# Side-chain substitutions in a minibinder against gamma-glutamylcyclotransferase

The target is a gamma-glutamylcyclotransferase from the Bacteroidota/Chlorobiota group.

Target sequence: MTPDLLFVYGSLRPADGHPMGRWLHTHARLLGPARTRGRLYDLGAYPGLIPAPDADREAAWVHGEVFRLPDPDRLLPRLDAYEGCGPQDHPPYLFERHPQPVVLADGARVTAWVYRYNRPVAGAPLIPSGDWLDRR

Starting binder sequence: MPLSSEKEEIIREVKFDFIERADEEDDEGGEEMFAEMQPRLSELAHELPGMSLEEMEEMLEEIMAEFQ

Co-folded model of the target and the binder:
């Protein structure tokens, strides 16, 4: 079963104000705040989520929101293109889309698509809060 | 050599322009899209100075193909 949920943690978040995030909110239904496992890095113009190492697994959370995609077969190809992992992009892809567990604000555990950053993060600052909108 | 996030964000802005156009379902898309690409080529030449015009045109054609 392919997920019809998308977890967003950066430019696509409603409060960020980015035009692509507004586009997403026009075409999908915001379900609310959520968190997923990972480390969040400040890449300058946008953040990158990297899977947490096994040794640091319990301490690494990234905060964001979940959208329900009413038509994933239409929306995901456009999101893939935007995130640099569409059919016309070249390796190494900028992001890659993966299903992963996400915890909603009410504690419900769901599987959602997440765009993980797929290039090196050496030199980029970790965002200790795990929250792009609360970065230092 | 990977591009900086600022340069990657410019590419993502161009991609968003094509995504937005796909929603409009414009029957005149080919000629209007070409006319709008001229300012984007100028922007890309300014922001990506290590790329030849041919490379920029190829990149834009690849982006356009993705949204046909």
């Amino acid at each position: 079963m392919t997920p019809d949920l998308l977890f967003v943690y950066g430019s696509l978040r409603p409060a960020d104000g980015h035009p692509m995030g507004r586009w997403l909110h026009t075409h999908a239904r915001l379900l609310g705040p959520a968190r997923t496992r990972g480390r969040l890095y400040d890449l300058g113009a946008y953040p990158g989520l990297i899977p947490a190492p096994d040794a640091d697994r319990e301490a690494a959370w990234v905060h964001g929101e979940v959208f329900r995609l009413p038509d994933p077969d239409r929306l995901l190809p456009r999101l893939d293109a935007y995130e640099g992992c569409g059919p016309q992009d070249h390796p190494p892809y900028l992001f890659e889309r993966h299903p992963q567990p996400v915890v909603l604000a009410d504690g419900a555990r769901v599987t959602a698509w997440v765009y993980r950053y797929n290039r090196p993060v050496a030199g980029a600052p970790l965002i200790p809060s795990g929250d792009w909108l609360d970065r230092r | 050599m990977p591009l900086s996030s600022e340069k990657e964000e410019i590419i993502r802005e161009v991609k968003f322009d094509f995504i937005e156009r796909a929603d409009e379902e414009d029957d005149e898309g080919g000629e209007e899209m070409f006319a709008e690409m001229q300012p984007r080529l100028s922007e890309l030449a300014h922001e990506l100075p290590g790329m030849s015009l041919e490379e920029m045109e190829e990149m834009l054609e690849e982006i356009m193909a993705e949204f046909q």

All structures and outcomes described here are in silico predictions from a model of the interface, not measurements of binding.

## Helix 1 and the tip of helix 3

The first design carries E8K. In the starting binder, which serves as the initial template, E8 lies against target Y46 and L94 and forms a salt bridge with R119. The design underperforms in silico. The model cannot place it reliably, plausibly because lysine turns an attraction to R119 into a repulsion.

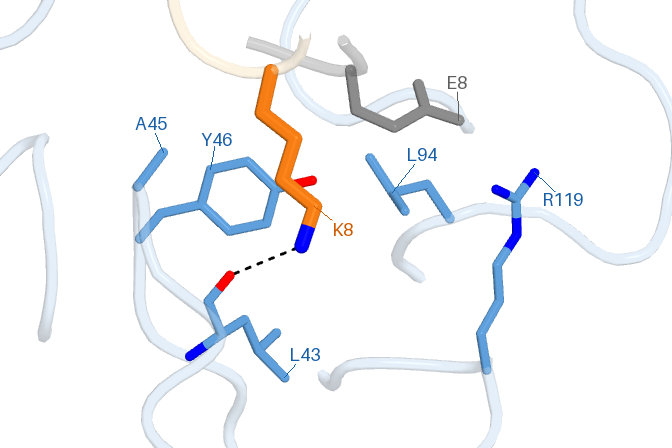
Binder substitution E8K near target Y46, L94 and R119, with the old side chain in gray, the new one in orange and target residues in blue. These views use one predicted model apiece and draw its polar contacts as dashes; the text counts only contacts that most of the models share.

S5Y/I19V alters both ends of helix 1. Binder S5 hydrogen-bonds to the backbone of target L43 and A45 and touches L43 and Y46, while I19 rests on target M20, W23 and R78. This design scores far below the template, and its position on the target is uncertain. Tyrosine may be too bulky, or valine too short.

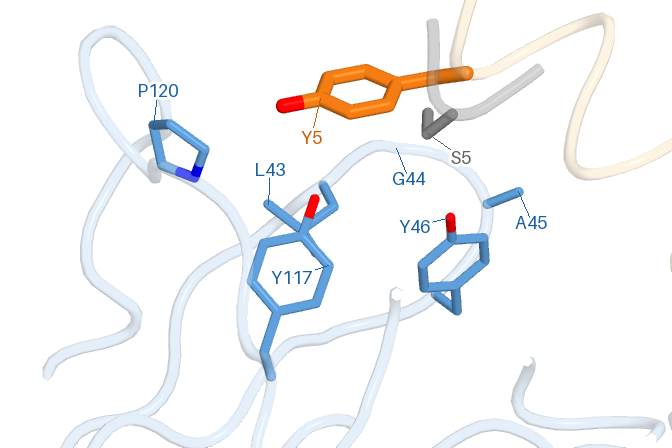
Binder S5Y beside target L43, A45 and Y46.

F16N replaces the binder ring that sits against target P19, M20 and W23. Predicted binding falls sharply, with no dependable binding mode. A small polar amide is probably a poor cover for this hydrophobic patch.

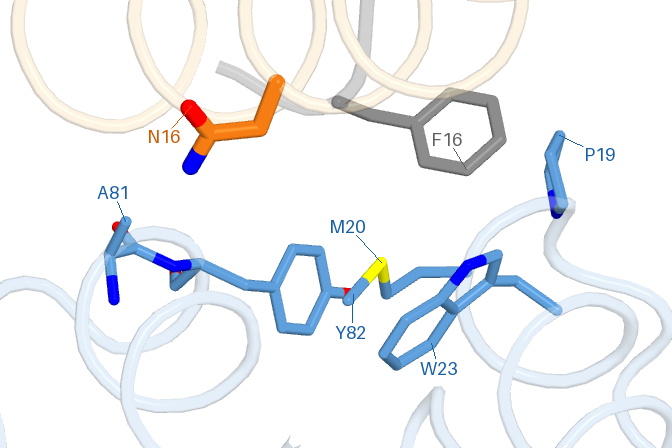
Binder F16N with target P19, M20 and W23.

I19Y changes the neighbouring binder isoleucine, which meets target M20, W23 and R78. It underperforms by a wide margin. No trustworthy complex emerges, but a long, rigid ring may not fit the space that isoleucine occupies.

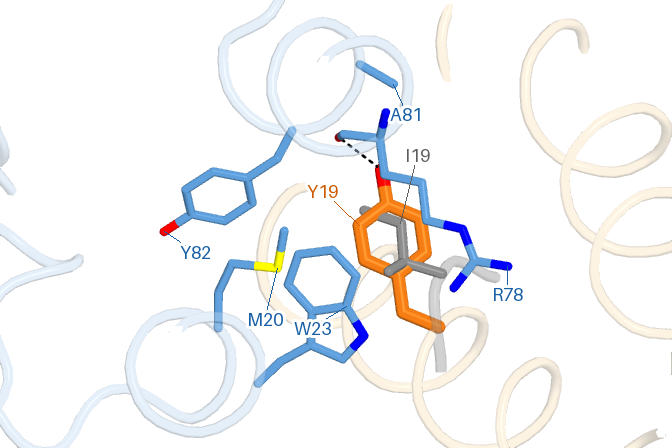
Binder I19Y with target M20, W23 and R78.

E8K/F67R combines the charge reversal opposite target R119 with a change in helix 3, where binder F67 contacts target A81. The pair scores far below the template and cannot be placed with confidence. The drop exceeds that of E8K alone, suggesting an added cost from arginine at position 67.

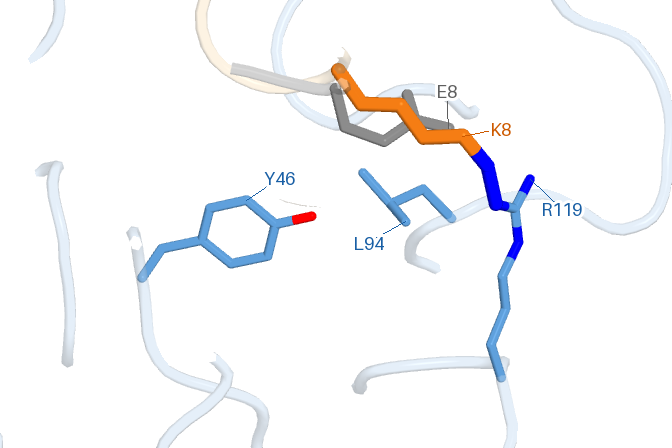
Binder E8K with target Y46, L94 and R119.

I19L/E66D makes two conservative changes. Binder I19 lies on target M20, W23 and R78, and E66 touches target A81 and Q88, close to the like-charged D89. The design greatly underperforms in silico, and its docking is unresolved. Position 19 may be sensitive even to side-chain branching, although E66D could also be responsible.

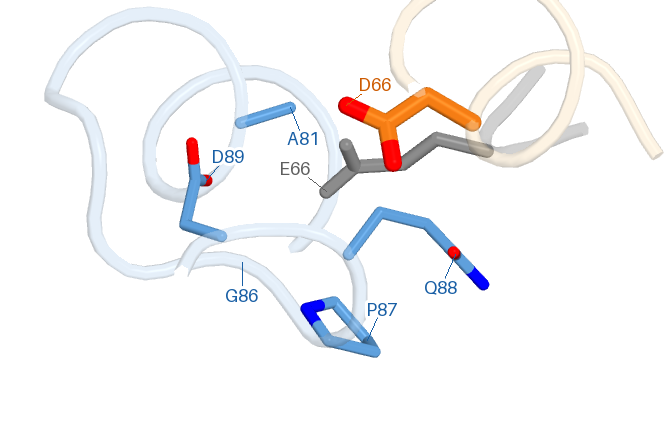
Binder E66D, overlaid on the template's pose, near target A81, Q88 and D89.

S5P replaces the binder serine that hydrogen-bonds to the backbone of target L43 and A45. It outperforms the starting binder and becomes the template. P5 gives up those bonds but stays against L43 and Y46. Elsewhere, binder K15 and F16 reach target Y82, E31 pairs with target R78, and E66 loses its contacts, including its approach to D89. A compact proline may suit this spot by stiffening the start of the helix.

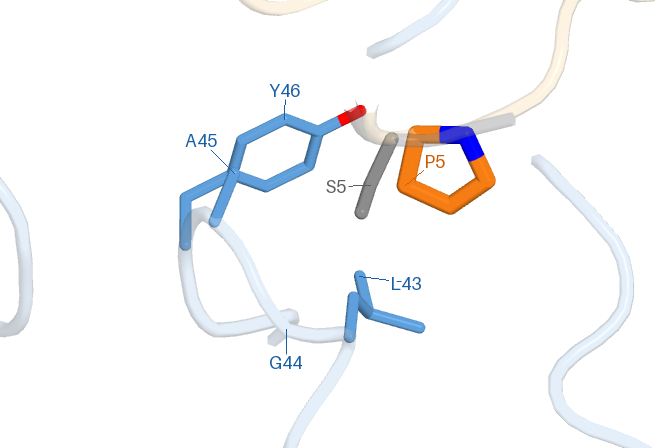
Binder S5P against target L43, A45 and Y46.

## Helix 2 and the adjoining surfaces

In P39R/M59K, the original binder P39 touches target Q88, whereas M59 in helix 3 has no persistent target contact. The design scores above the template and is carried forward. R39 only grazes Q88, and K59 also lacks a steady partner. Binder R12 gains a hydrogen bond to the backbone of target Y82, while P5 and E8 lose Y46 and E9 loses its bond to H18. These contacts do not explain the gain, though removing a proline may steady helix 2.

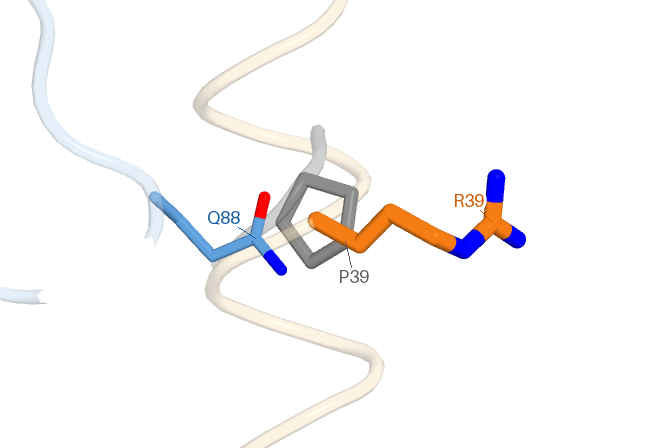
Binder P39R beside target Q88.

F16M/S42Y changes binder F16, on target P19, M20 and W23, together with S42, which hydrogen-bonds to target H90 and the backbone of Q88. The result scores below the template. M16 keeps the same partners, and Y42 lies against Q88 and H90, bonding to H90 through its own backbone. Either the lost ring at 16 or the lost serine bonds could account for the decline.

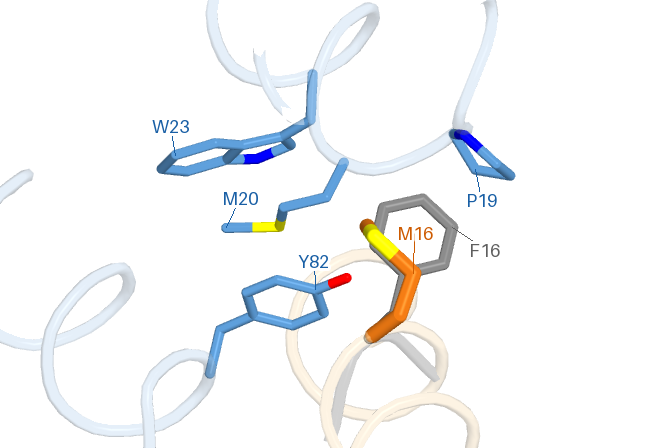
Binder F16M with target P19, M20, W23 and Y82.

F34R replaces a helix 2 phenylalanine that leans on target R78 and A81. It underperforms heavily in silico. R34 makes only glancing contact with P77 and A81, and binder R12 trades its bond to the Y82 backbone for one to target S11. The likely costs are lost nonpolar packing and a positive charge near R78.

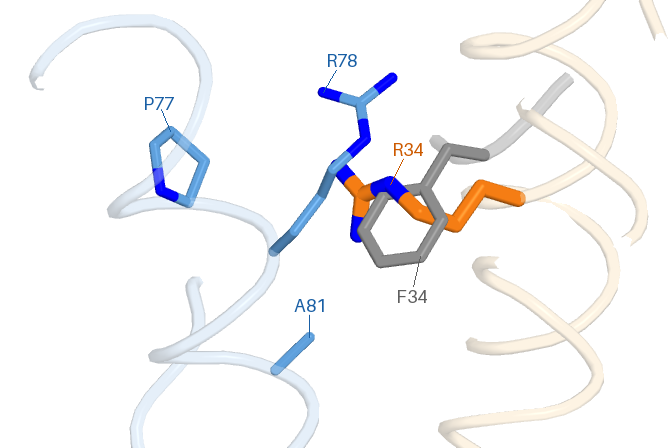
Binder F34R near target P77, R78 and A81.

E8W/D27Q removes two binder acids: E8, which touches target L94 and pairs with R119, and D27, which has no steady partner. This design underperforms the template. W8 retains L94 but cannot form the salt bridge, while Q27 hydrogen-bonds to target R74. As with E8K, the lost pairing with R119 is a plausible cause.

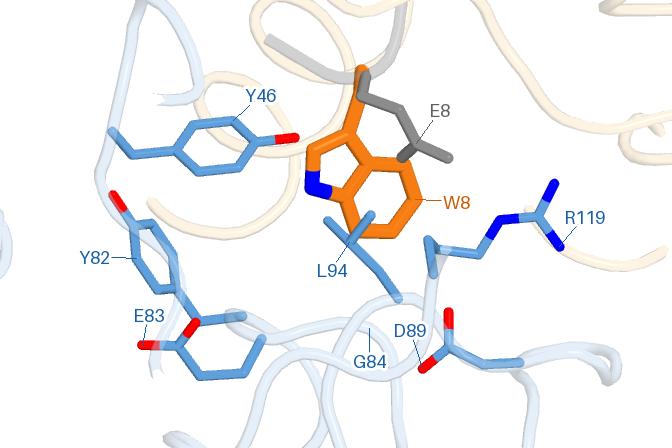
Binder E8W among target Y46, L94 and R119.

F34V/Q38M alters successive turns of helix 2, where binder F34 meets target R78 and A81, and Q38 meets target Q88. It scores below the template. V34 scarcely reaches A81, whereas M38 contacts both A81 and Q88. The salt bridges from binder K15 to target D89 and from E31 to R78 disappear, as does R12's bond to the Y82 backbone. Valine may be too small to support this part of the interface.

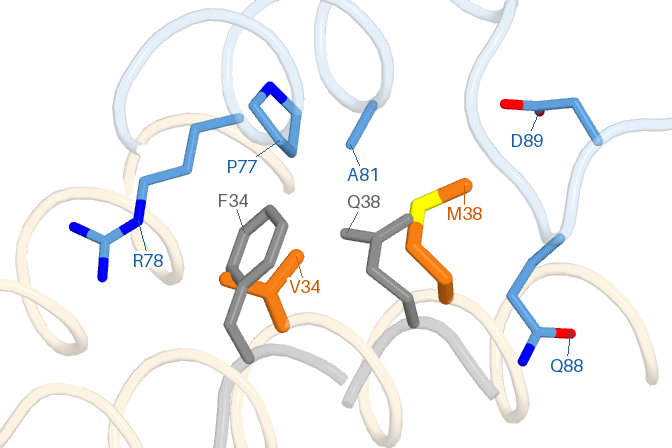
Binder F34V/Q38M with target R78, A81 and Q88.

K15S/D27E pairs another change at the unpartnered binder D27 with one at K15, which touches target A81 and Y82, hydrogen-bonds to the A81 backbone and forms a salt bridge with D89. Predicted binding drops far below the template's. S15 keeps only the backbone bond, and E27 touches target R74 but approaches the like-charged D71. Binder H46 gains contact with target H90, while S42 loses its hydrogen bonds. Both substitutions plausibly worsen the charge match.

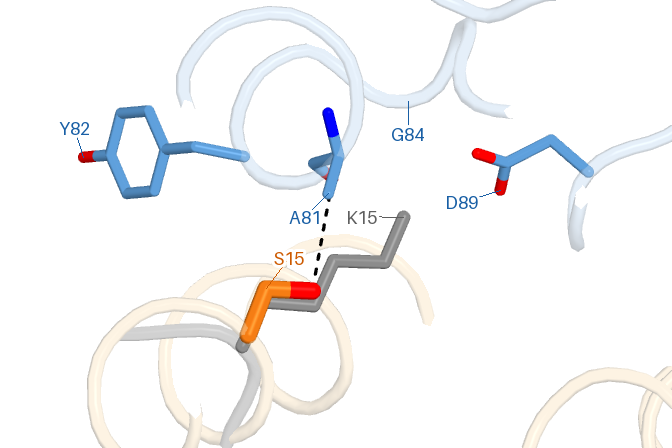
Binder K15S with target A81, Y82 and D89.

Q38L changes only the binder glutamine beside target Q88. It outperforms the template in silico and replaces it. L38 spans A81 and Q88, probably giving the alanine's methyl group a better nonpolar partner. Binder E8 also regains target Y46, R12 switches from the Y82 backbone to S11, and S42 loses some packing against Q88.

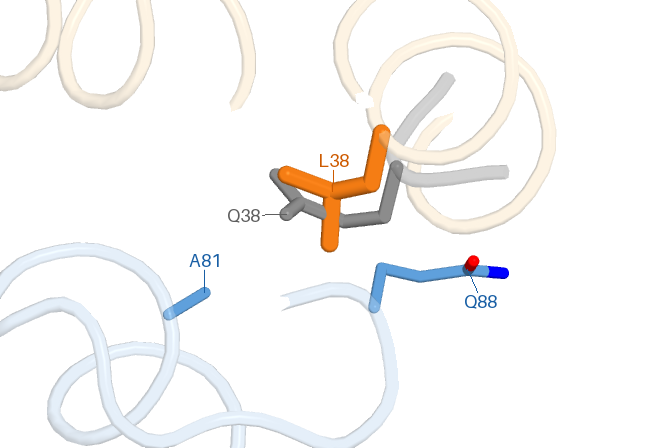
Binder Q38L with target A81 and Q88.

## Around target A81 and W23

K15I replaces the binder lysine that links target A81, Y82 and D89. The design scores far below the template, with no reliable placement. Like serine, isoleucine lacks the reach and charge to pair with D89, which may explain both results.

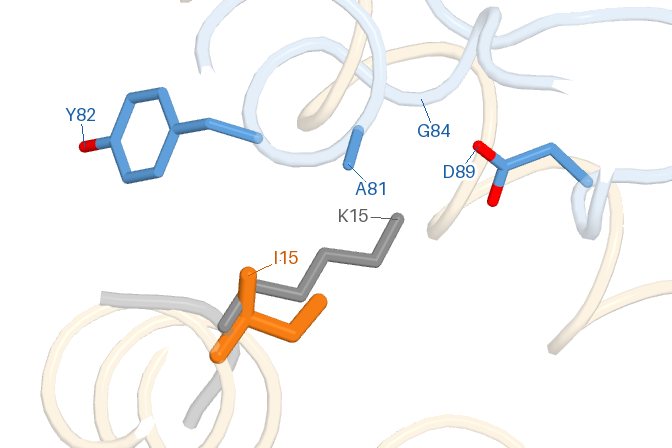
Binder K15I, superimposed on the template's pose, near target A81, Y82 and D89.

L38M exchanges the binder leucine lying on target A81 and Q88. It scores about level with the template, which keeps L38. Methionine makes the same contacts, so either nonpolar chain appears to serve. This also points to valine as the likelier liability in F34V/Q38M.

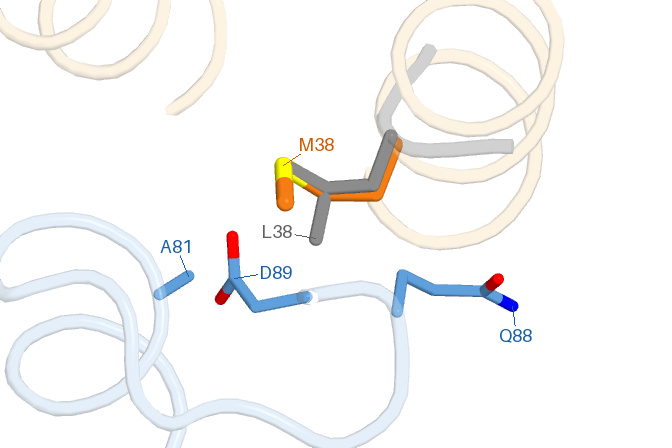
Binder L38M with target A81 and Q88.

F16Q/I19D substitutes both binder residues that cover target M20 and W23. It underperforms severely, and the model finds no convincing complex. Placing an amide and an acid on this hydrophobic surface probably removes favourable packing and makes burial costly.

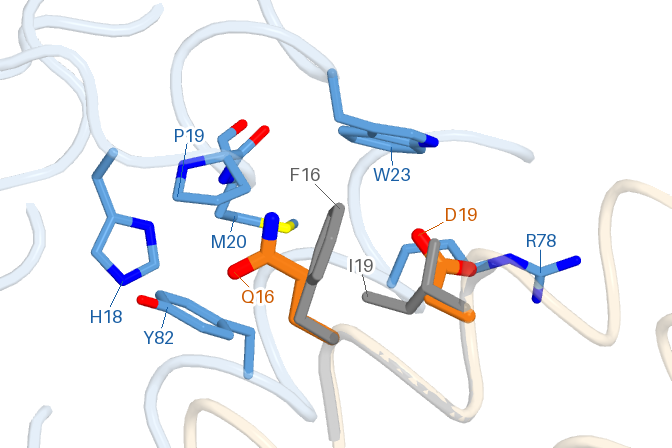
Binder F16Q/I19D, overlaid on the template's pose, near target P19, M20, W23 and R78.

## The N-terminal loop and mid-helix 2

P2Y/A35K changes binder P2, a loop residue touching target R119, and A35, which just brushes target Q88. The design scores above the template and is retained. Y2 extends over P92, R119 and P120, K35 remains marginal at Q88, and binder P5 recovers target Y46. The broader aromatic contact is a likely contributor, although neither substitution is tested alone.

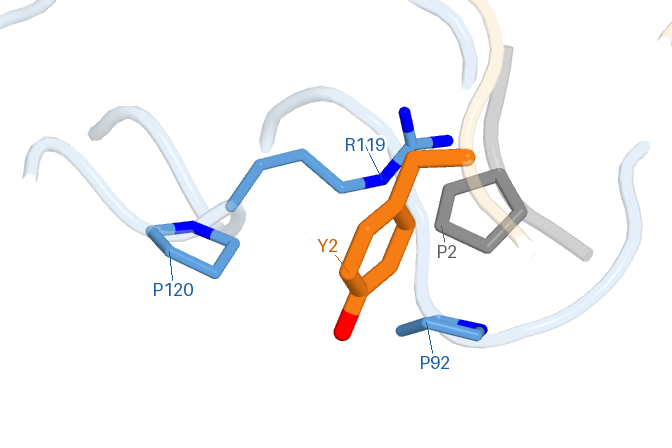
Binder P2Y with target P92, R119 and P120.

## What the predictions favor

The best design overall carries P2Y/S5P/A35K/Q38L/P39R/M59K. It far outperforms the starting binder in silico, and its interface is modelled with confidence.

Final binder sequence: MYLSPEKEEIIREVKFDFIERADEEDDEGGEEMFKEMLRRLSELAHELPGMSLEEMEEKLEEIMAEFQ

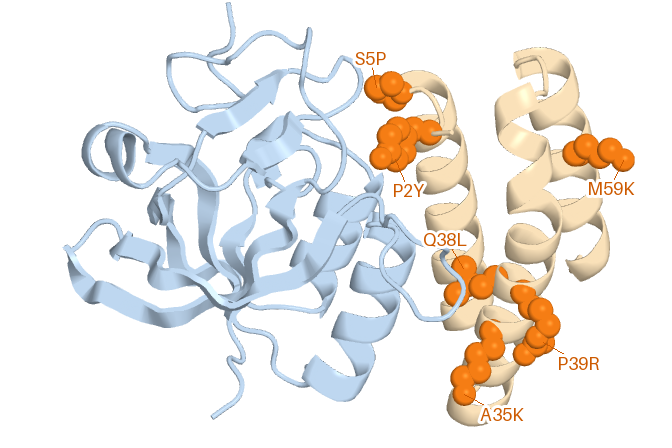
The final complex, with the target in pale blue, the binder in pale orange and side chains that differ from the start as orange spheres.

The predictions favor a hydrophobic centre, with binder F16 and I19 on target M20 and W23, F34 on R78 and A81, and leucine or methionine at 38 against A81 and Q88. Every design that changes 16, 19 or 34 underperforms, although several carry a second substitution.

Around this centre, they favor complementary charges: binder E8 opposite target R119, and K15 opposite D89. The final model also pairs binder R12 with target E83, D23 and E31 with R78, and D27 with R74, while S42 hydrogen-bonds to Q88 and H90. Of these, R12, D23 and E31 are never varied, so their importance rests on contacts alone. Near the N-terminus, proline is favored at 5 and, more tentatively, tyrosine at 2.

The changes to avoid, on these predictions, are polar residues at 16, a bulky ring at 19, a small or positive side chain at 34, and loss of the charge at 8 or 15.